Reading a nanobody interface on an elongation factor domain

The starting design was a nanobody of 125 residues, modelled against the strands and adjoining loops of a Flavobacteriales protein containing a translation elongation factor EFTu/EF1A C-terminal domain.

Target sequence: MLQSHFVALLTYVSEKNGGRKTPASSGYRPTLKFTYIDGEFSGVQHFIDTDLVFAGDTVSAEITLINTDNFKGKLYVGLDFEFFEGPILIGSGIITQIGKEFMLFQNEKR

Starting nanobody: QVQLQESGGGLVQAGGSLRLSCAASGRTDSINSIGWYRQAPGKEREFVATIVNIGIKIYADSVKGRFTISRDNAKNTVYLQMNSLKPEDTAVYYCAAKLPPVSGLRRSLERLYYWGQGTQVTVSS

Computed backbone of the complex, before any changes:
């Protein structure tokens, strides 16, 4: 909880529209792409109010980025992103909260 | 196809209030969220607030505590109540509706939005 980098509201693509065939559980680590940030990243999803997330669900999740080097000053509430398994879009998200310790990290000079 | 019409902008003194409205029409049953973005001259468009179809409200840090987003489902209208306005809130405010993601479609995050034409908010000191 204290170590998550941000909270996001996630919308999973429905199965009918090409989403996952099986549910996701906390620890799921798809590839992320953010608006206005070049490159692909890894982020672990820890679901807040459920054990399993199905295609088509909307869910809040704590997100932990595997590598934070490229994010100093770039994450903010309202930032959109998408997440993928290979070339397949699995869902989208919007940042709802930035973790206090991570926000301090983003703004500190070292 | 979704159509969005903003209203409620204007000129107001610092410390004042305005209420923006965004009326949605067309295929509104497919909308995932309706929210507000703003763009000041010479700056990039920035997120202000959104309300998701399940009722969750999200605010940019710069407006939290001063702005309140709300929705009247019977009228398909989203409101932005802006209190304690500051000169730095001066911008064109755009209503935007976001669609759910669909796999297999060529997409840009910007293409998932329908946009209104904008309403000017000017806050004088």

Numbering ran sequentially along each chain, with no antibody scheme. In the binder's CDR2 loop, Val52 and Ile56 rested on target Leu9, Ile54 on target Thr58, and Ile58 on target Ile94 and Thr96. Framework Phe47 covered target Val77 and Gly78. In CDR3, Pro101 through Ser103 lay along target Thr11, Val13, Asn17 and Gly18, while Lys98, Leu109, Glu110 and Tyr113 met a patch formed by target Thr35, Tyr36, Asp80 and Glu82.

Nothing was measured in a laboratory: every structure and outcome came from computational prediction. Each round mutated the best binder so far, called the parent.

Round 1 combined p.Ile58His and p.Leu112Ile, and the variant was predicted to bind far worse. Binder Ile58 had leaned on target Ile94 and Thr96, whereas Leu112 only grazed target Glu82. A polar histidine may have suited the Ile94 patch poorly, but the variant could not be placed reliably, and neither mutation was tested alone.

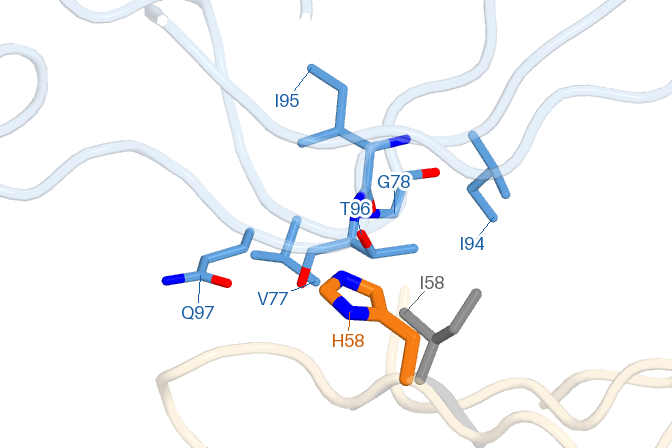
The p.Ile58His variant laid onto the parent's pose near target Ile94 and Thr96, with the old side chain gray, the new one orange and target residues blue. In every panel, a dashed line is a polar contact in that particular model; only those that persist from model to model count as bonds in the text.

In round 2, p.Pro101Tyr brought a predicted loss. The proline had nestled against target Thr11, Val13, Gly91 and Ser92. Tyrosine instead lay against target Leu89 and hydrogen-bonded to Glu82, while binder Val102 and Ser103 lost their hold on target Asn17 and Gly18. The larger ring probably displaced this stretch of CDR3.

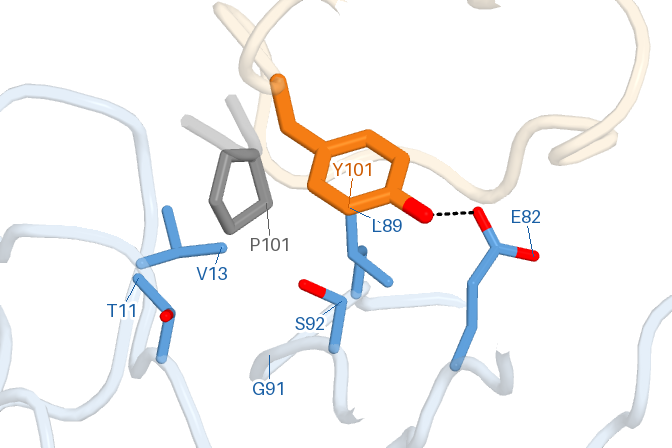
The p.Pro101Tyr site among target Thr11, Val13, Glu82 and Leu89.

Round 3 paired p.Ile58Leu with p.Ser103Val, giving what was expected to be a much weaker binder. In the parent, Ile58 met target Ile94 and Thr96, and Ser103 touched target Gly18 and shared a backbone hydrogen bond with Asn17. No dependable pose emerged, so the altered shape at either site could have been responsible.

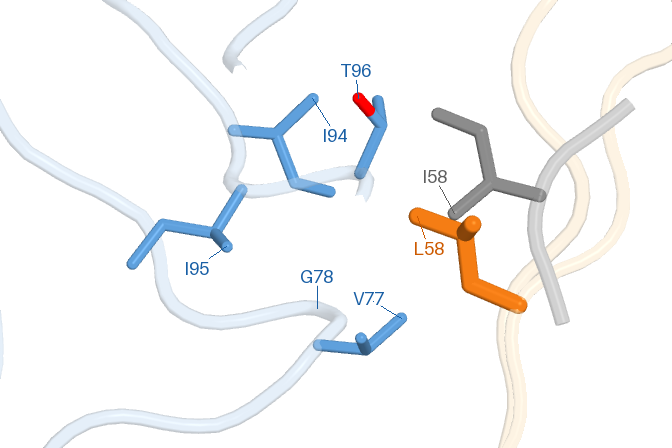
The p.Ile58Leu site beside target Ile94 and Thr96.

Together, p.Ser103Lys and p.Leu112Phe were predicted to diminish binding in round 4. Lysine merely brushed target Asn17, without the backbone bond, and the new phenylalanine found no lasting partner. Binder Pro101 also left target Thr11, and Val102 left target Asn17, although Phe47 gained contact with target Tyr76. A loosened CDR3 was a plausible cause, but the two mutations' effects could not be separated.

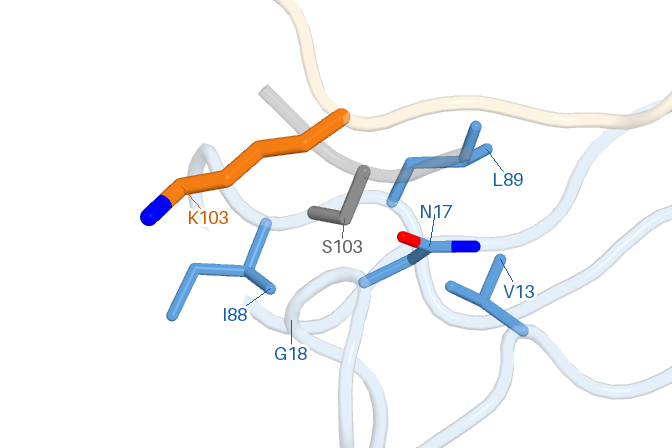
A view of p.Ser103Lys with target Asn17 and Gly18.

Round 5 tested p.Ser103Leu alone, and the predicted loss was large. The variant had no trustworthy placement, but this time the effect belonged to one position. Serine had held its backbone close to target Asn17, and a bulky leucine may have prevented that approach.

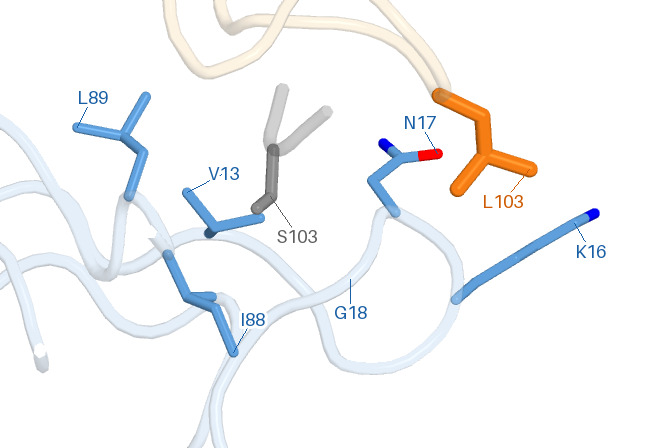
The p.Ser103Leu variant laid onto the parent's pose near target Asn17, Gly18 and Leu89.

With p.Pro100Lys in round 6, the nanobody was predicted to bind better, and this variant became the parent. Neither residue touched the target steadily, and binder Pro101 even lost contact with target Gly91, so the contacts did not explain the gain. Removing proline may have freed the loop's backbone, or the added positive charge may have complemented the acidic site.

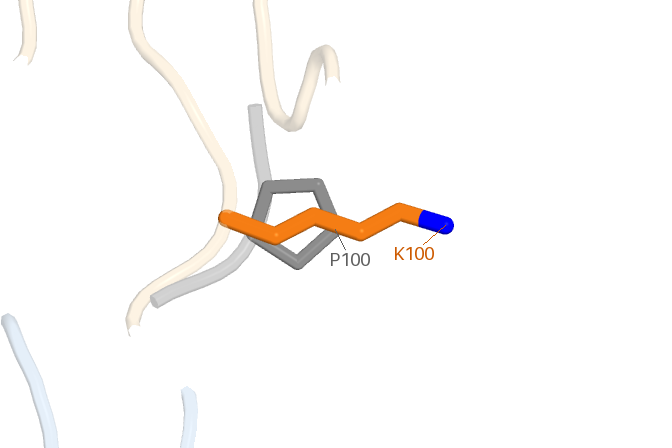
The p.Pro100Lys site, with no target residue near enough to draw.

Round 7 introduced p.Ile56Val and p.Tyr113Lys, which were predicted to boost binding and were both carried forward. Valine kept the contact with target Leu9. Lysine replaced tyrosine's hydrogen bond and packing against target Asp80 with a salt bridge. Pairing opposite charges seemed the likelier source of the gain, though no variant isolated it.

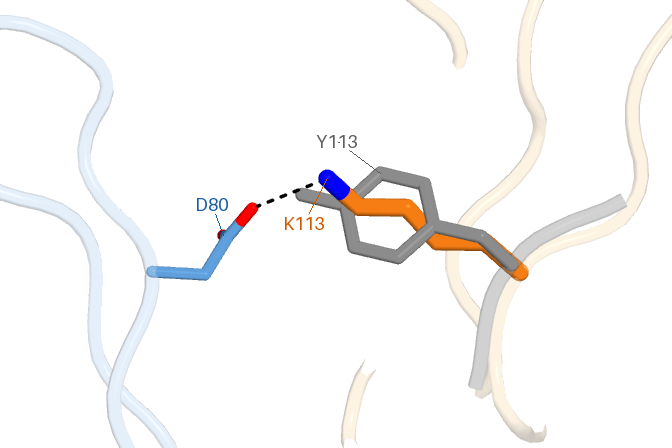
A view of p.Tyr113Lys with target Asp80.

The round 8 variant, carrying p.Val52Arg and p.Leu105Trp, was expected to be a far weaker binder. Binder Val52 had sat on target Leu9, while Leu105 had no regular partner. A long, charged arginine would be an awkward match for that nonpolar spot, but without a credible pose the tryptophan could not be ruled out.

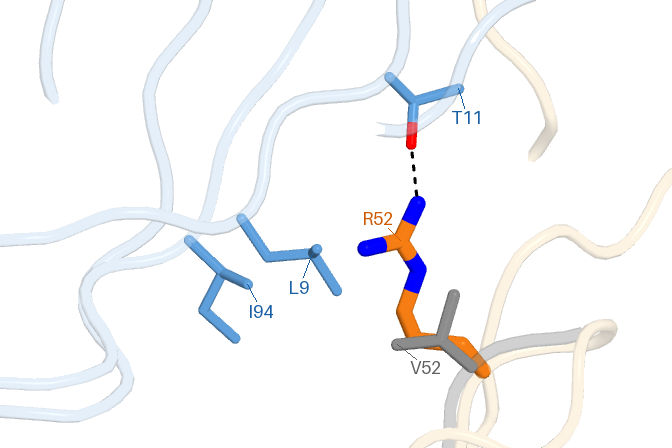
The p.Val52Arg site near target Leu9, Thr11 and Ile94.

In round 9, p.Arg106Leu and p.Leu109Ile left predicted binding about the same, and the parent was kept. By now binder Arg106 formed a salt bridge with target Glu40, lay against Phe84 and hydrogen-bonded to the Gly86 backbone; leucine retained none of this. Binder Ile109 lost target Thr35 but stayed against Asp80, Phe81 and Glu82, adding a hydrogen bond from its backbone to Glu82. Either the arginine contributed little or the changes offset each other.

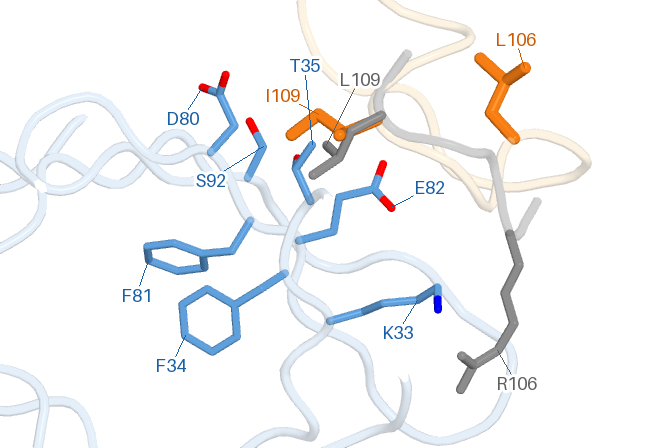
The p.Leu109Ile and p.Arg106Leu variant with target Thr35, Asp80, Phe81 and Glu82.

Round 10 tried p.Val102Ser, with no clear predicted change, and it was not retained. Serine touched target Asn17 as valine had, and binder Ser103 gained a hydrogen bond to that residue's backbone. This contact apparently did not require a hydrophobic side chain.

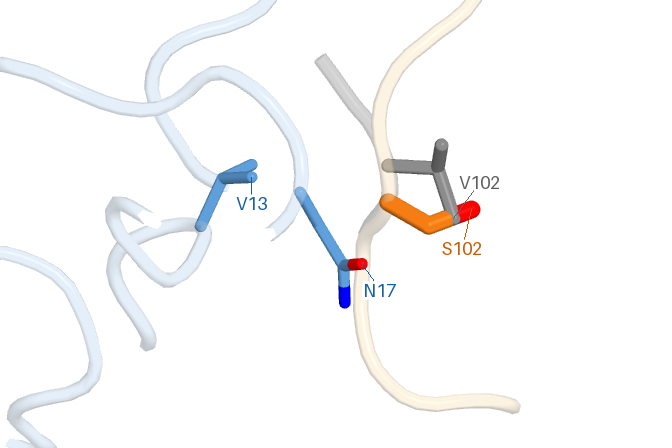
The p.Val102Ser site beside target Val13 and Asn17.

After p.Leu105Pro in round 11, the variant was expected to bind about as well as the parent, which stayed in place. Neither side chain engaged the target consistently. Binder Leu109 slipped off target Asp80, at no evident cost.

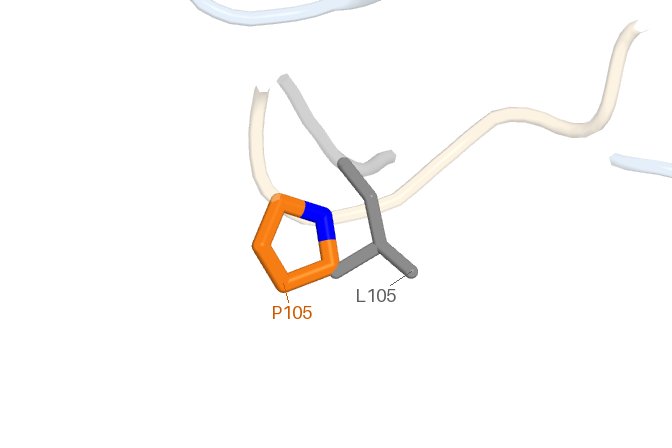
The p.Leu105Pro site, with no target residue within drawing range.

Round 12 made p.Gly104Leu, which was neutral for predicted binding and was set aside. Neither glycine nor leucine held a contact with the target, suggesting that the extra bulk pointed into open space.

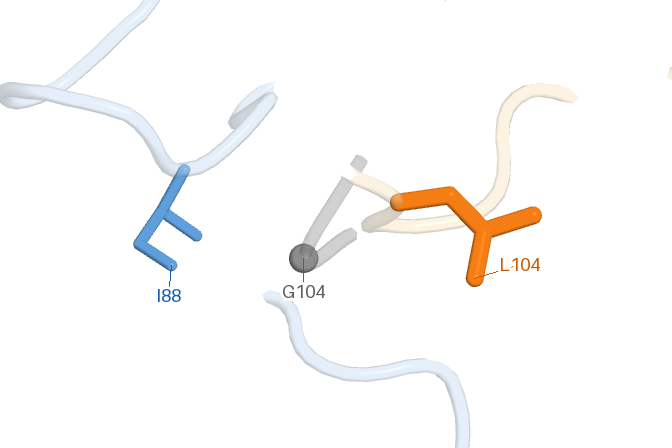
A view of p.Gly104Leu with target Ile88.

In round 13, p.Pro101Asn and p.Arg106Leu produced a large predicted loss. No reliable pose showed what became of the proline's packing on target Thr11, Val13 and Gly91, the last of which the parent had regained. The same arginine replacement, removing the bridge to target Glu40, had been tolerated in round 9, so suspicion fell on losing the compact, rigid proline.

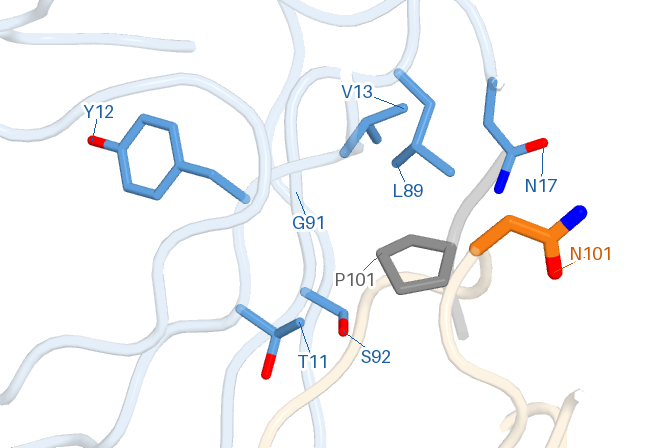
The variant carrying p.Pro101Asn laid onto the parent's pose near target Thr11, Val13 and Gly91.

Round 14 joined p.Pro101Ser with p.Leu109His, a pair predicted to diminish binding sharply. Serine only skimmed target Val13 and nearby residues, where proline had fitted closely. Histidine hydrogen-bonded to target Thr35 and Glu82 but gave up leucine's contact with Asp80. Hydrogen bonds also vanished between binder Asn32 and target Thr11, and between binder Lys98 and the target Gly93 backbone. The new polar contacts seemingly could not replace what was lost, though either mutation may have contributed.

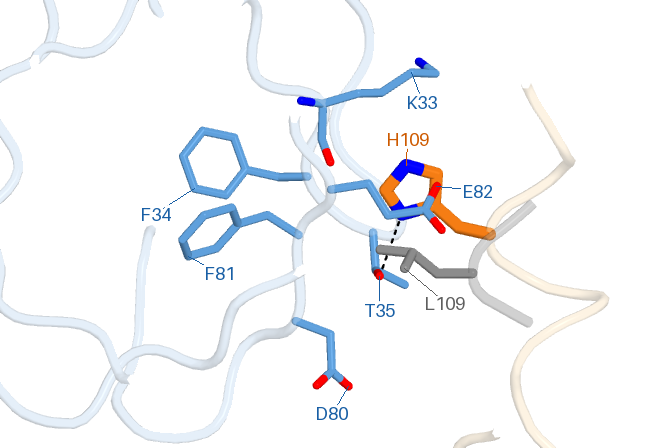
The p.Leu109His site among target Thr35, Asp80, Phe81 and Glu82.

For p.Ser103Gly and p.Arg106Val in round 15, predicted binding was essentially unchanged, and neither was kept. Glycine preserved the backbone hydrogen bond with target Asn17 while shedding serine's contacts with Gly18 and Leu89. Valine traded arginine's partners for packing on target Leu89, and binder Lys98, Val102 and Leu109 each lost some contact. Set beside the valine, lysine and leucine variants at binder position 103, this suggested that small size mattered more there than the hydroxyl.

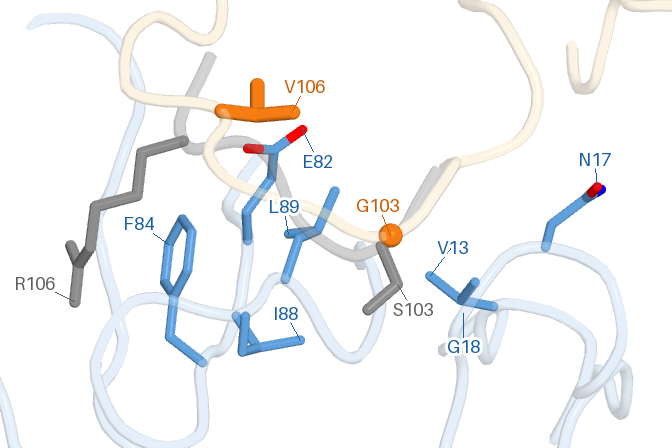
The p.Ser103Gly and p.Arg106Val sites with target Asn17, Gly18, Phe84 and Leu89.

Round 16 brought p.Lys98Asn and p.Arg107Glu, and the result was predicted to bind much worse. Asparagine offered target Asp80 only a hydrogen bond in place of lysine's salt bridge, and no longer reached Gly93. Binder Arg107 had lightly touched target Glu82, whereas glutamate made no stable contact. Binder Leu109 also lost much of its packing. Both mutations made the loop less positive near an acidic surface, a plausible shared cause.

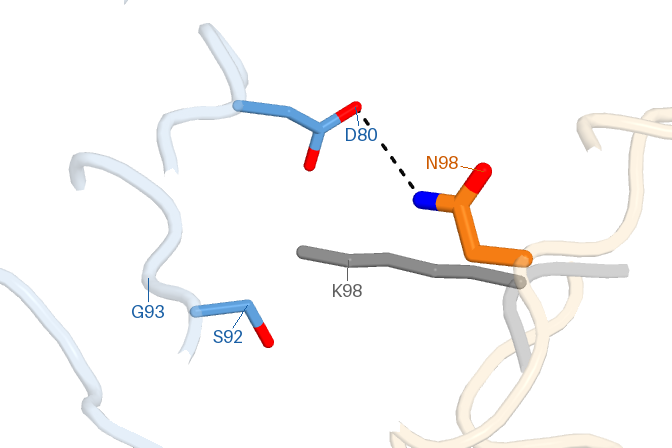
A view of p.Lys98Asn with target Asp80, Ser92 and Gly93.

In round 17, p.Arg106Ala made no appreciable difference to predicted binding, so the parent stood. Alanine abandoned the contacts with target Glu40, Phe84 and Gly86. With no second mutation to compensate, this implied that the arginine added little overall, perhaps because ordering a flexible, well-hydrated side chain cost about as much as its contacts returned.

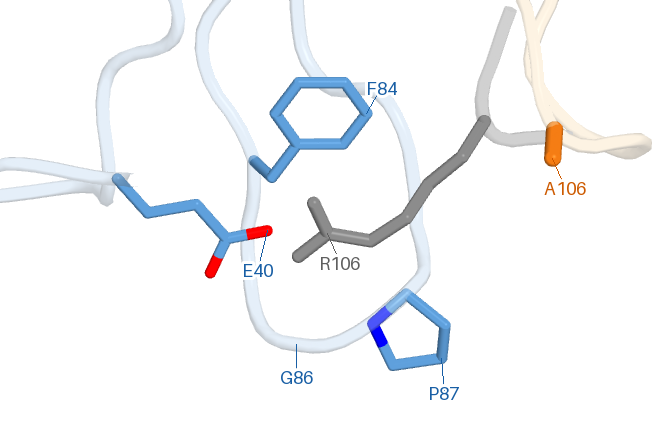
The p.Arg106Ala site near target Glu40, Phe84 and Gly86.

The best design was therefore the one from round 7, carrying p.Ile56Val, p.Pro100Lys and p.Tyr113Lys. It was predicted to bind far better than the start, with moderate confidence in its modelled interface.

Final nanobody: QVQLQESGGGLVQAGGSLRLSCAASGRTDSINSIGWYRQAPGKEREFVATIVNIGVKIYADSVKGRFTISRDNAKNTVYLQMNSLKPEDTAVYYCAAKLKPVSGLRRSLERLKYWGQGTQVTVSS

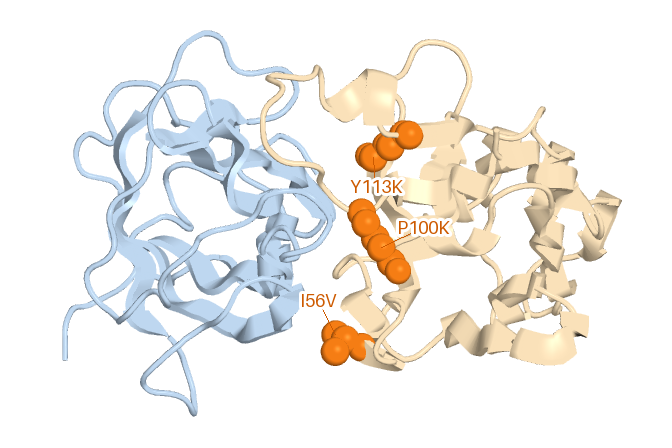
The whole final complex, with the target pale blue, the binder pale orange and side chains that differ from the start as orange spheres.

Overall, the predictions favored a binder that met target Asp80 with positive charge, from Lys98 and Lys113, and that carried lysine rather than proline at position 100. They favored a compact proline at binder position 101 against target Thr11 and Val13, and serine or glycine at 103 for the backbone bond to target Asn17. The best design also kept aliphatic side chains at binder positions 52 and 56 over target Leu9, at 58 over target Ile94, and at 109 over target Phi81, though these were tested only in paired mutations. Binder positions 102, 104, 105 and 106 each tolerated a single substitution. The clearest things to avoid were bulky residues at 101 and 103, followed, on the evidence of paired mutations, by polar or charged replacements in the nonpolar contacts and loss of positive charge near target Asp80 and Glu82.